How can a small protein grip a surface where oily and aromatic side chains sit beside amides and charges? Covering the nonpolar groups releases water, but burying a polar group without a partner costs energy. This site, on a Sigma-70 family RNA polymerase sigma factor from Lactobacillus, poses that problem across its helices and N-terminal loop.

Target sequence: MEINQQAFLQAWENQKLVRGALKYAHVRQDYTNYEDFLQEGIITYAHMLTQNQTLPREELDRNSFRKIIWRTTDLLRKEQHLCERERELTDLQIVEDNHNWDNYLALEAELPYLSDIEQKLFLKHLIEREPIQQLSRQIGVSRGQLQRIKSQLLNRLQEVLER

Starting minibinder: SRLRRIAEELKERGFTRAGELFELAARVDDPSITRAQVLAVINQMSSEDFIAFARKMPYARKPVTELLRRN

A model of the two together, with the target as the first chain:
């Protein structure tokens, strides 16, 4: 992860952006590990500033805000030790690898062309790590049907990333 | 102090510039420390120094912010 001095100073001076992203991700200021999330968010922002110096600042800040939310949500899932009893996410690395931010943006652009069920599978199951049994109960679709739709979705998303 | 102990630990682990920034933070009550001195240390920090410093940040956040606000 690369960070230059100007990006570090800018991220340090603009902590409001990071704190806003934490709030959006439902991390309250009185949370036991709030400072840990804040420092990881600042690191993420400084990295975005280092890697994207040619983008208009407004666009860079919007993208940074979204990436910090994404990273914070991932850290919350890991911290909460959510039990993944099934290994259904192992073939798609978008939720496991911060270096795949460009891949996430490409997949996010595909969302409007997905069915409602596929969008929920992507956002709740693949990104937020909800167990497929829990999602099946929430939306009223059998587990077996969701597994089949998930397999087809993963193939489609893999093809988008390979373009 | 705790800030000085953290500075020593960072230097022992090879994050020398991160440790130096913690040393400046430990001396925040010294009005002779200038913003330019703080920036000179930051200018020499590697990516690894920035990450190591940021992961200890709760201890230094207020002092470093105060130092960076100086003229």
């Amino acid at each position: 992860m690369e960070i230059n001095q100007q990006a570090f100073l800018q991220a340090w001076e603009n902590q409001k952006l990071v704190r806003g992203a934490l709030k959006y991700a439902h991390v309250r200021q009185d949370y036991t590990n709030y400072e840990d999330f804040l420092q990881e968010g600042i690191i993420t922002y400084a990295h975005m500033l280092t890697q994207n110096q040619t983008l208009p600042r407004e666009e860079l800040d919007r993208n940074s805000f979204r990436k910090i939310i994404w990273r914070t949500t991932d850290l919350l899932r890991k911290e909460q030790h959510l039990c993944e009893r099934e290994r259904e996410l192992t073939d798609l690395q978008i939720v496991e690898d911060n270096h795949n931010w460009d891949n996430y943006l490409a997949l996010e652009a595909e969302l409007p062309y997905l069915s409602d069920i596929e969008q929920k599978l992507f956002l709740k199951h693949l990104i937020e790590r909800e167990p497929i049994q829990q999602l099946s109960r929430q939306i009223g679709v059998s587990r077996g049907q969701l597994q089949r739709i998930k397999s087809q979705l993963l193939n489609r998303l893999q093809e988008v990333l390979e373009r | 102090s705790r800030l000085r102990r953290i500075a020593e630990e960072l230097k022992e682990r090879g994050f020398t510039r991160a440790g130096e920034l913690f040393e400046l933070a430990a001396r925040v009550d010294d009005p002779s420390i200038t913003r330019a001195q703080v920036l000179a240390v930051i200018n020499q920090m590697s990516s690894e120094d920035f990450i190591a410093f940021a992961r200890k940040m709760p201890y230094a956040r207020k002092p470093v912010t105060e130092l960076l606000r100086r003229n």

All structures and outcomes here are model-based predictions, untested by experiment. The 71-residue binder meets the target through its helices 3 and 4. Each round mutates the working design, the best binder so far, and is compared with it.

## Round 1: positions 51 and 55

When I to R at position 51 and R to E at position 55 are introduced, predicted binding declines. Binder I51 rests against target I43, and binder R55 forms a salt bridge with target E40. The variant cannot be placed reliably, but a charge beside a nonpolar residue and an acid facing an acid are both plausible liabilities.

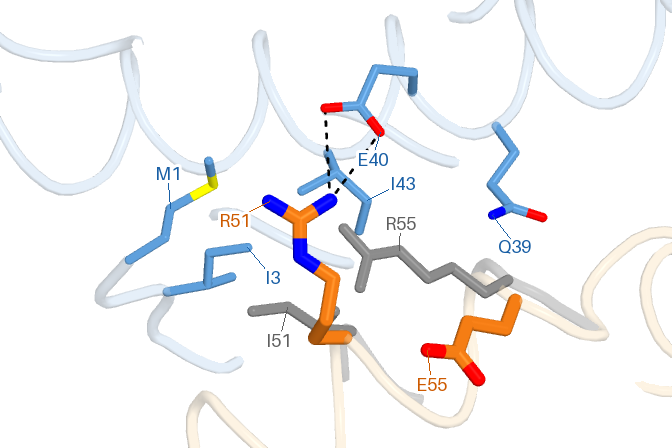
I to R at position 51 and R to E at position 55 near target Q39, E40 and I43, with old side chains gray, new ones orange and target residues blue. The close-ups each come from a single predicted structure, whose polar contacts are dashed; the text counts only contacts that most of the models share.

## Round 2: positions 47 and 53

The variant with S to N at position 47 and F to A at position 53 is predicted to bind worse. Binder S47 hydrogen-bonds to the backbone of target I3, while binder F53 lies against target F8 and W12. No dependable pose emerges. Asparagine may misplace the hydrogen bond, and alanine cannot cover what the ring does.

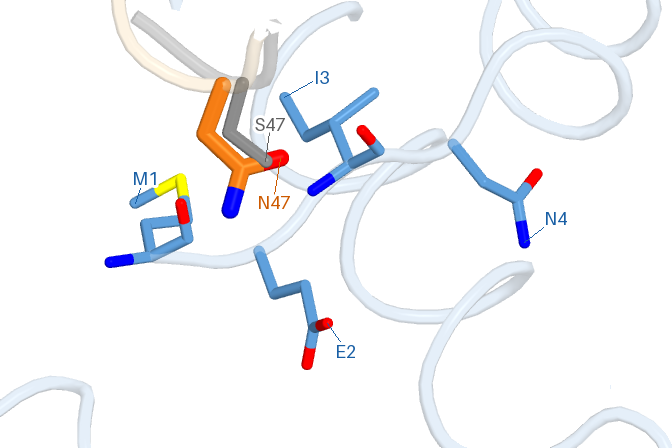
S to N at position 47 beside target E2, I3 and N4.

## Round 3: positions 55 and 68

Tried R to H at position 55 and L to V at position 68. Predicted verdict: loss. The binding geometry becomes uncertain. Histidine, shorter and mostly neutral, is probably a poor partner for target E40, and valine may fall short of target L9, which the leucine touches.

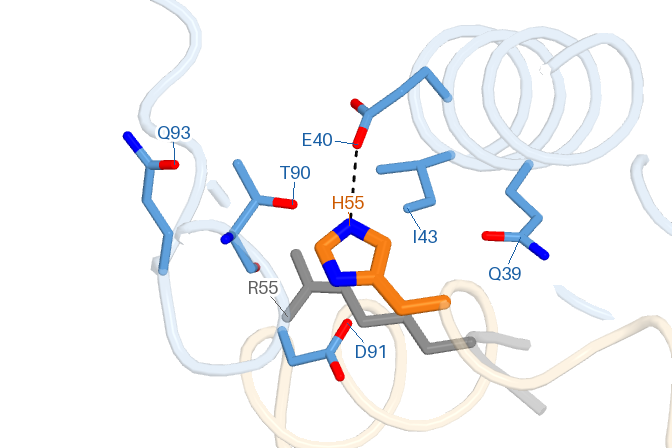
R to H at position 55 near target Q39, E40 and I43.

## Round 4: positions 64 and 68

With V to L at position 64 and L to F at position 68, modelled binding weakens. The original helix 4 residues touch target W12 and L9, respectively. Both replacements are nonpolar but larger, so crowding is possible, though there is no trustworthy pose to confirm it.

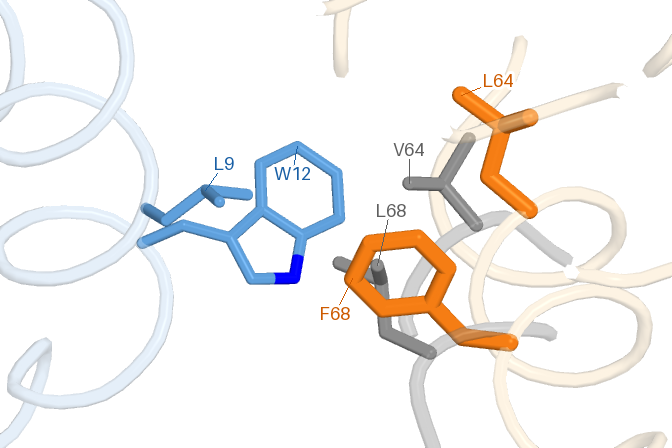
V to L at position 64 and L to F at position 68 with target L9 and W12.

## Round 5: positions 42 and 50

The variant carrying I to Q at position 42 and F to Y at position 50 is judged worse in predicted binding. Binder I42, on helix 3, covers target F8 and L9, and binder F50 nestles among target I3, N4, Q5 and F8. The complex is left unresolved. Either new polar group might be shielded from water without finding a partner.

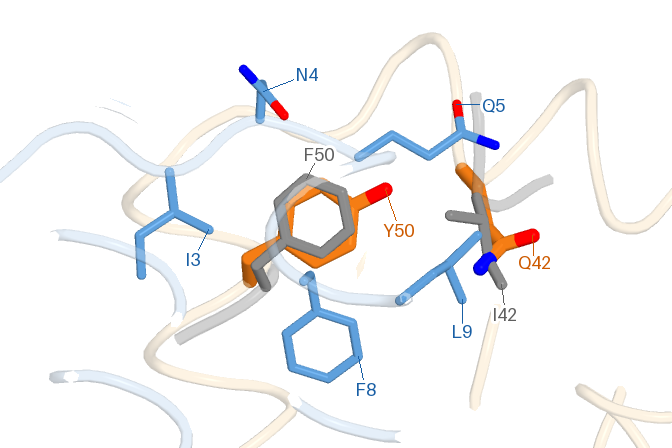
I to Q at position 42 and F to Y at position 50 among target I3, Q5, F8 and L9.

## Round 6: positions 3 and 50

Tried L to M at position 3 and F to L at position 50. Predicted verdict: gain. Binder position 3, on helix 1, has no lasting target contact before or after. L50 keeps the ring's neighbors, target I3, N4, Q5 and F8. Elsewhere, binder R35 gains a salt bridge to target E13 and the binder's M45 backbone bonds to target Q5, while binder I42 loses target F8.

The smaller leucine may let the binder settle differently, although the two mutations are not separated. Both enter the working design.

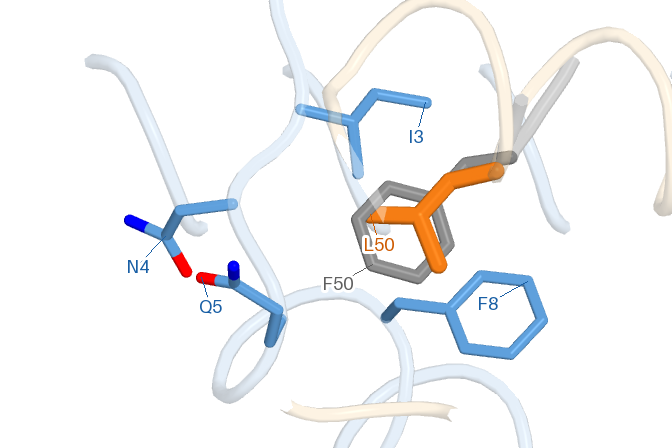
F to L at position 50 among target I3, N4, Q5 and F8.

## Round 7: positions 53 and 55

When F to E at position 53 and R to V at position 55 are introduced, predicted binding falls sharply. No reliable arrangement is found. Glutamate is likely ill suited to the rings of target F8 and W12, and valine cannot form the salt bridge to target E40.

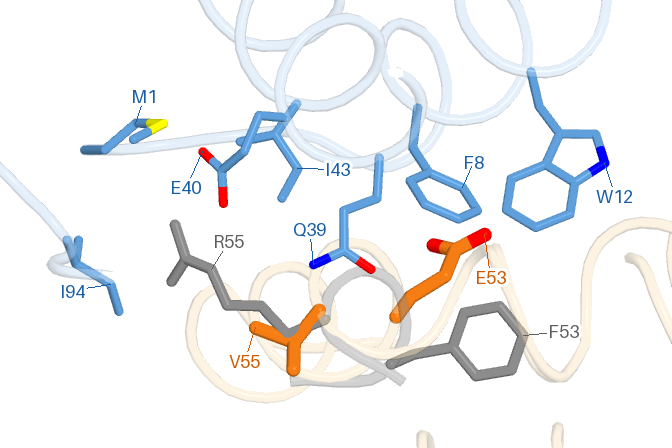
F to E at position 53 and R to V at position 55 near target F8, W12 and E40.

## Round 8: positions 51 and 68

The variant with I to Y at position 51 and L to Y at position 68 is computed to bind far worse. In the working design, I51 touches target I3, and L68 touches target L9 and W12. The variant's placement is unclear, but these spots may lack room for a rigid ring and its hydroxyl.

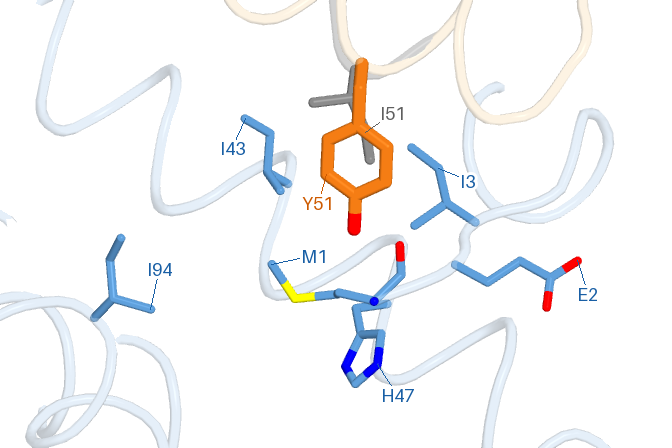
I to Y at position 51 near target I3 and I43.

## Round 9: positions 53 and 55

Tried F to Y at position 53 and R to I at position 55. Predicted verdict: large loss. Tyrosine retains a ring to offer target F8 and W12, yet no convincing pose results. As in round 7, the charge facing target E40 is gone, a shared suspect, though the added hydroxyl could also contribute.

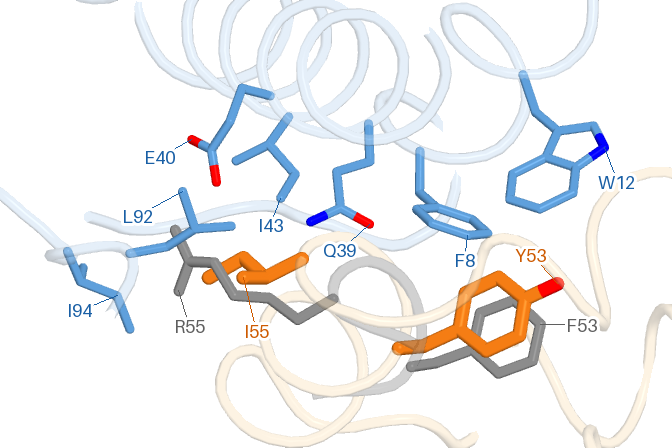
F to Y at position 53 and R to I at position 55 near target F8, W12 and E40.

## Round 10: positions 61 and 64

With R to Y at position 61 and V to I at position 64, predicted binding holds about steady. Binder R61 touches target W12 and L38 and pairs with E35, but sits near the target's positive R19. Y61 instead leans on target W12 and Q15, and I64 keeps the valine's W12 contact. Losing an attraction and a repulsion together may roughly cancel. Neither mutation is kept.

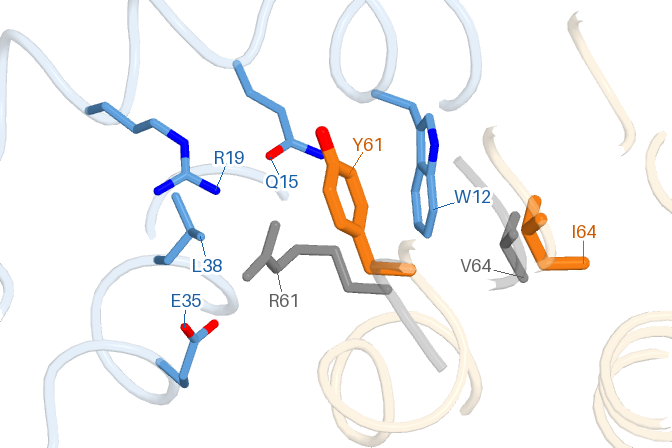
R to Y at position 61 and V to I at position 64 near target W12, Q15, R19 and E35.

## Round 11: positions 42 and 51

The variant with I to A at position 42 and I to F at position 51 is judged far worse in modelled binding. The two binder isoleucines touch target L9 and I3, respectively. Alanine may leave a gap and phenylalanine may crowd its neighbors, but the pose is too uncertain to tell.

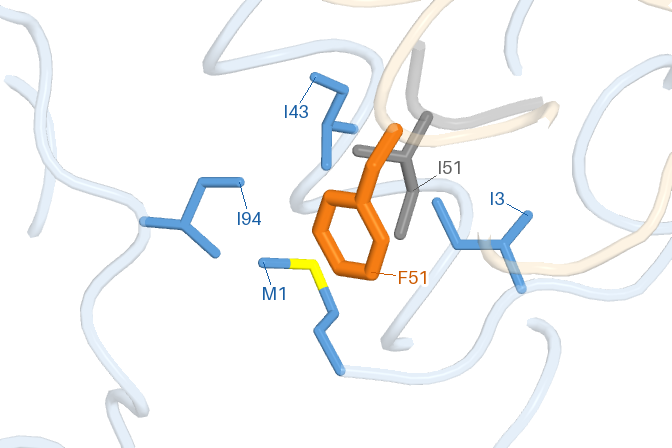
I to F at position 51 near target I3 and I43.

## Round 12: positions 35 and 47

Tried R to H at position 35 and S to R at position 47. Predicted verdict: large loss. The variant has no well-defined position on the target. Histidine probably gives up the salt bridge to target E13, and arginine may be too bulky where serine approaches the backbone of target I3.

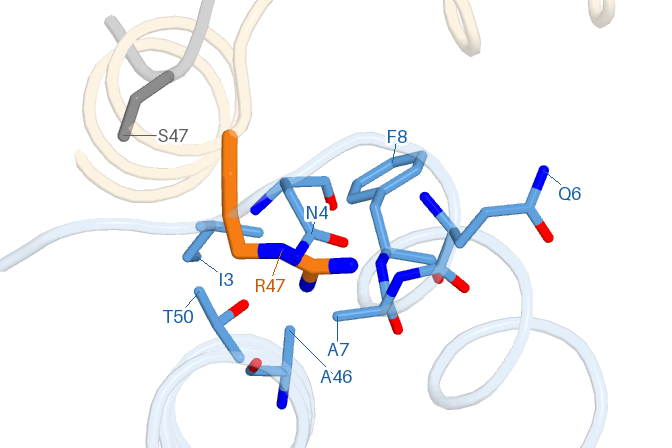
S to R at position 47 near target I3, N4 and F8.

## Round 13: positions 39 and 61

When L to V at position 39 and R to Y at position 61 are introduced, predicted binding declines. Binder V39 still touches target L9. Y61 gives up the salt bridge to target E35 but lies against W12 and hydrogen-bonds to Q15 and R19, and binder I42 regains target F8. These contacts do not explain the decline. Since round 10 tolerates Y61 in other company, suspicion falls on the shorter V39.

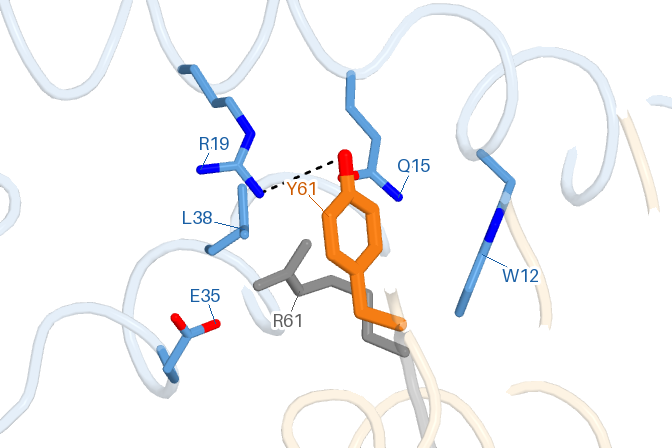
R to Y at position 61 near target W12, Q15, R19 and E35.

## Round 14: positions 47 and 54

The variant with S to A at position 47 and A to L at position 54 is judged about equivalent in predicted binding. Binder A47 loses the hydrogen bond to the backbone of target I3 and only grazes E2 and I3. Binder A54 touches just target I43, whereas L54 also reaches F8 and W12, and binder I42 again meets F8. Added packing may offset the lost bond. The working design is unchanged.

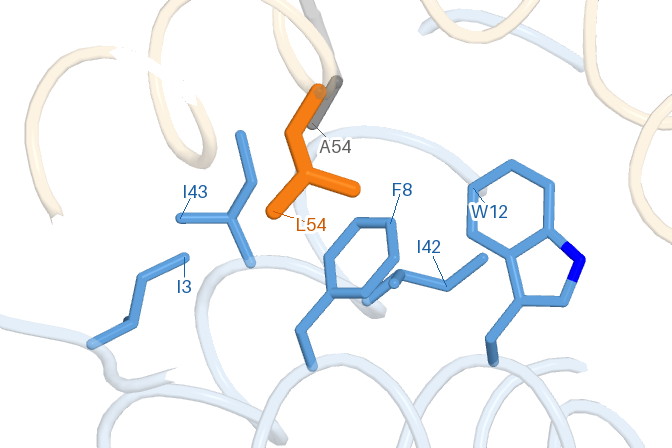
A to L at position 54 among target F8, W12 and I43.

## Round 15: positions 42 and 45

Tried I to L at position 42 and M to F at position 45. Predicted verdict: large loss. No credible complex is obtained. Leucine's different branching may fit poorly against target L9. Binder M45 bonds to target Q5 through its backbone, so a ring there might act indirectly, by distorting the binder's loop.

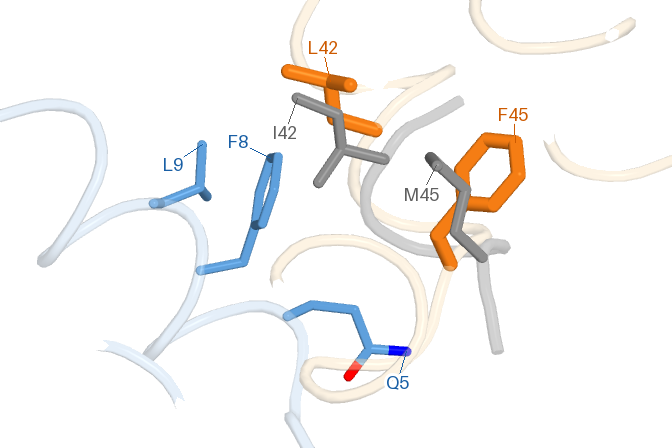
I to L at position 42 and M to F at position 45 near target Q5, F8 and L9.

## Round 16: positions 12 and 54

With E to R at position 12 and A to I at position 54, predicted binding improves greatly. Binder position 12, on helix 1, makes no persistent target contact in either form. I54 extends the alanine's contact with target I43 to F8, Q39 and I42. Binder I42 adds target Q5 and F8, and binder I51 adds target I43, while the R35 salt bridge and R61's contact with target L38 disappear.

Isoleucine likely fills space that alanine leaves open, though an indirect contribution from R12 cannot be excluded. Both mutations are carried forward.

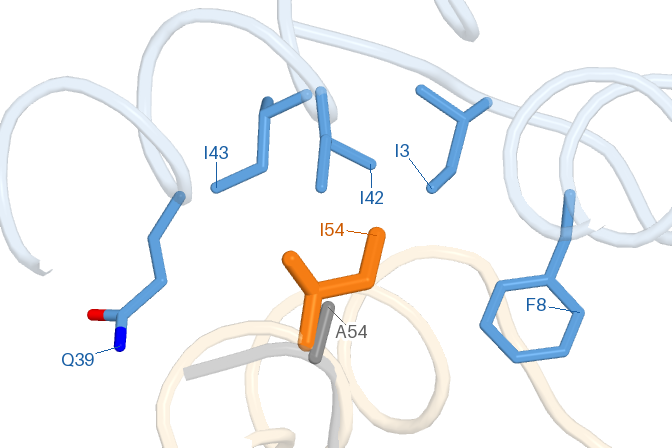
A to I at position 54 among target F8, Q39, I42 and I43.

## Round 17: positions 9 and 50

The variant with E to M at position 9 and L to Q at position 50 is expected to bind far worse. Binder position 9 stays without a regular target contact. Q50 hydrogen-bonds to the backbone of target I3 and touches I3 and F8, but loses N4 and Q5. Binder I42 also loses target Q5, and binder R61 loses target W12. The new bond apparently fails to repay the lost packing and the cost of stripping water from an amide.

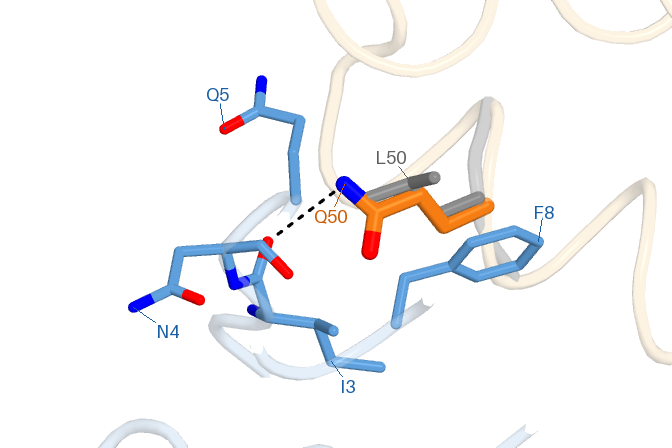
L to Q at position 50 among target I3, N4, Q5 and F8.

## Round 18: positions 50 and 54

Tried L to Q at position 50 and I to V at position 54. Predicted verdict: large loss. The pose is indeterminate, and both original residues touch target F8. Valine may loosen that packing, but Q50 recurs from round 17 and could suffice to explain the drop.

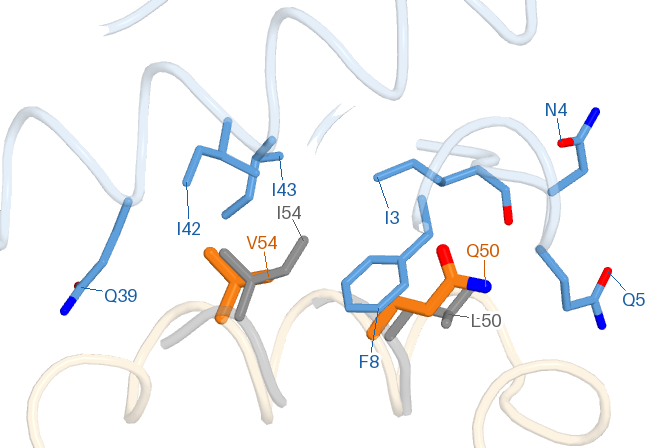
L to Q at position 50 and I to V at position 54 near target I3, F8, I42 and I43.

## What this target wants

The best design comes from round 16 and is predicted to bind far better than the start, with a confidently modelled interface. It carries L to M at position 3, E to R at position 12, F to L at position 50 and A to I at position 54.

Final sequence: SRMRRIAEELKRRGFTRAGELFELAARVDDPSITRAQVLAVINQMSSEDLIAFIRKMPYARKPVTELLRRN

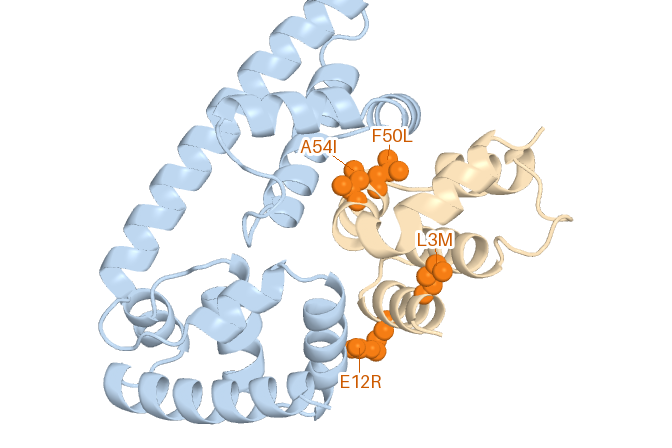
The final complex, with the target pale blue, the binder pale orange and side chains that differ from the start as orange spheres.

The predictions favor a closely fitted nonpolar core around target F8: isoleucine at binder positions 42 and 54, leucine at 50 and phenylalanine at 53, with I51 against target I3 and I43. Binder L39 and L68 cover target L9, while M57 and V64 rest on target W12.

Around that core, they favor binder S47 bonding to the backbone of target I3, the binder's N43 and M45 backbones bonding to target Q5, and T65 bonding to target W12. Binder R55 supplies a positive charge for target E40. Position 61, between opposite target charges, appears able to take arginine or tyrosine.

Because mutations come in pairs, individual preferences remain inferences. The predictions argue against polar side chains at binder positions 42, 50 and 53, rings at 51 and 68, enlarging S47, and removing the positive charge at 55.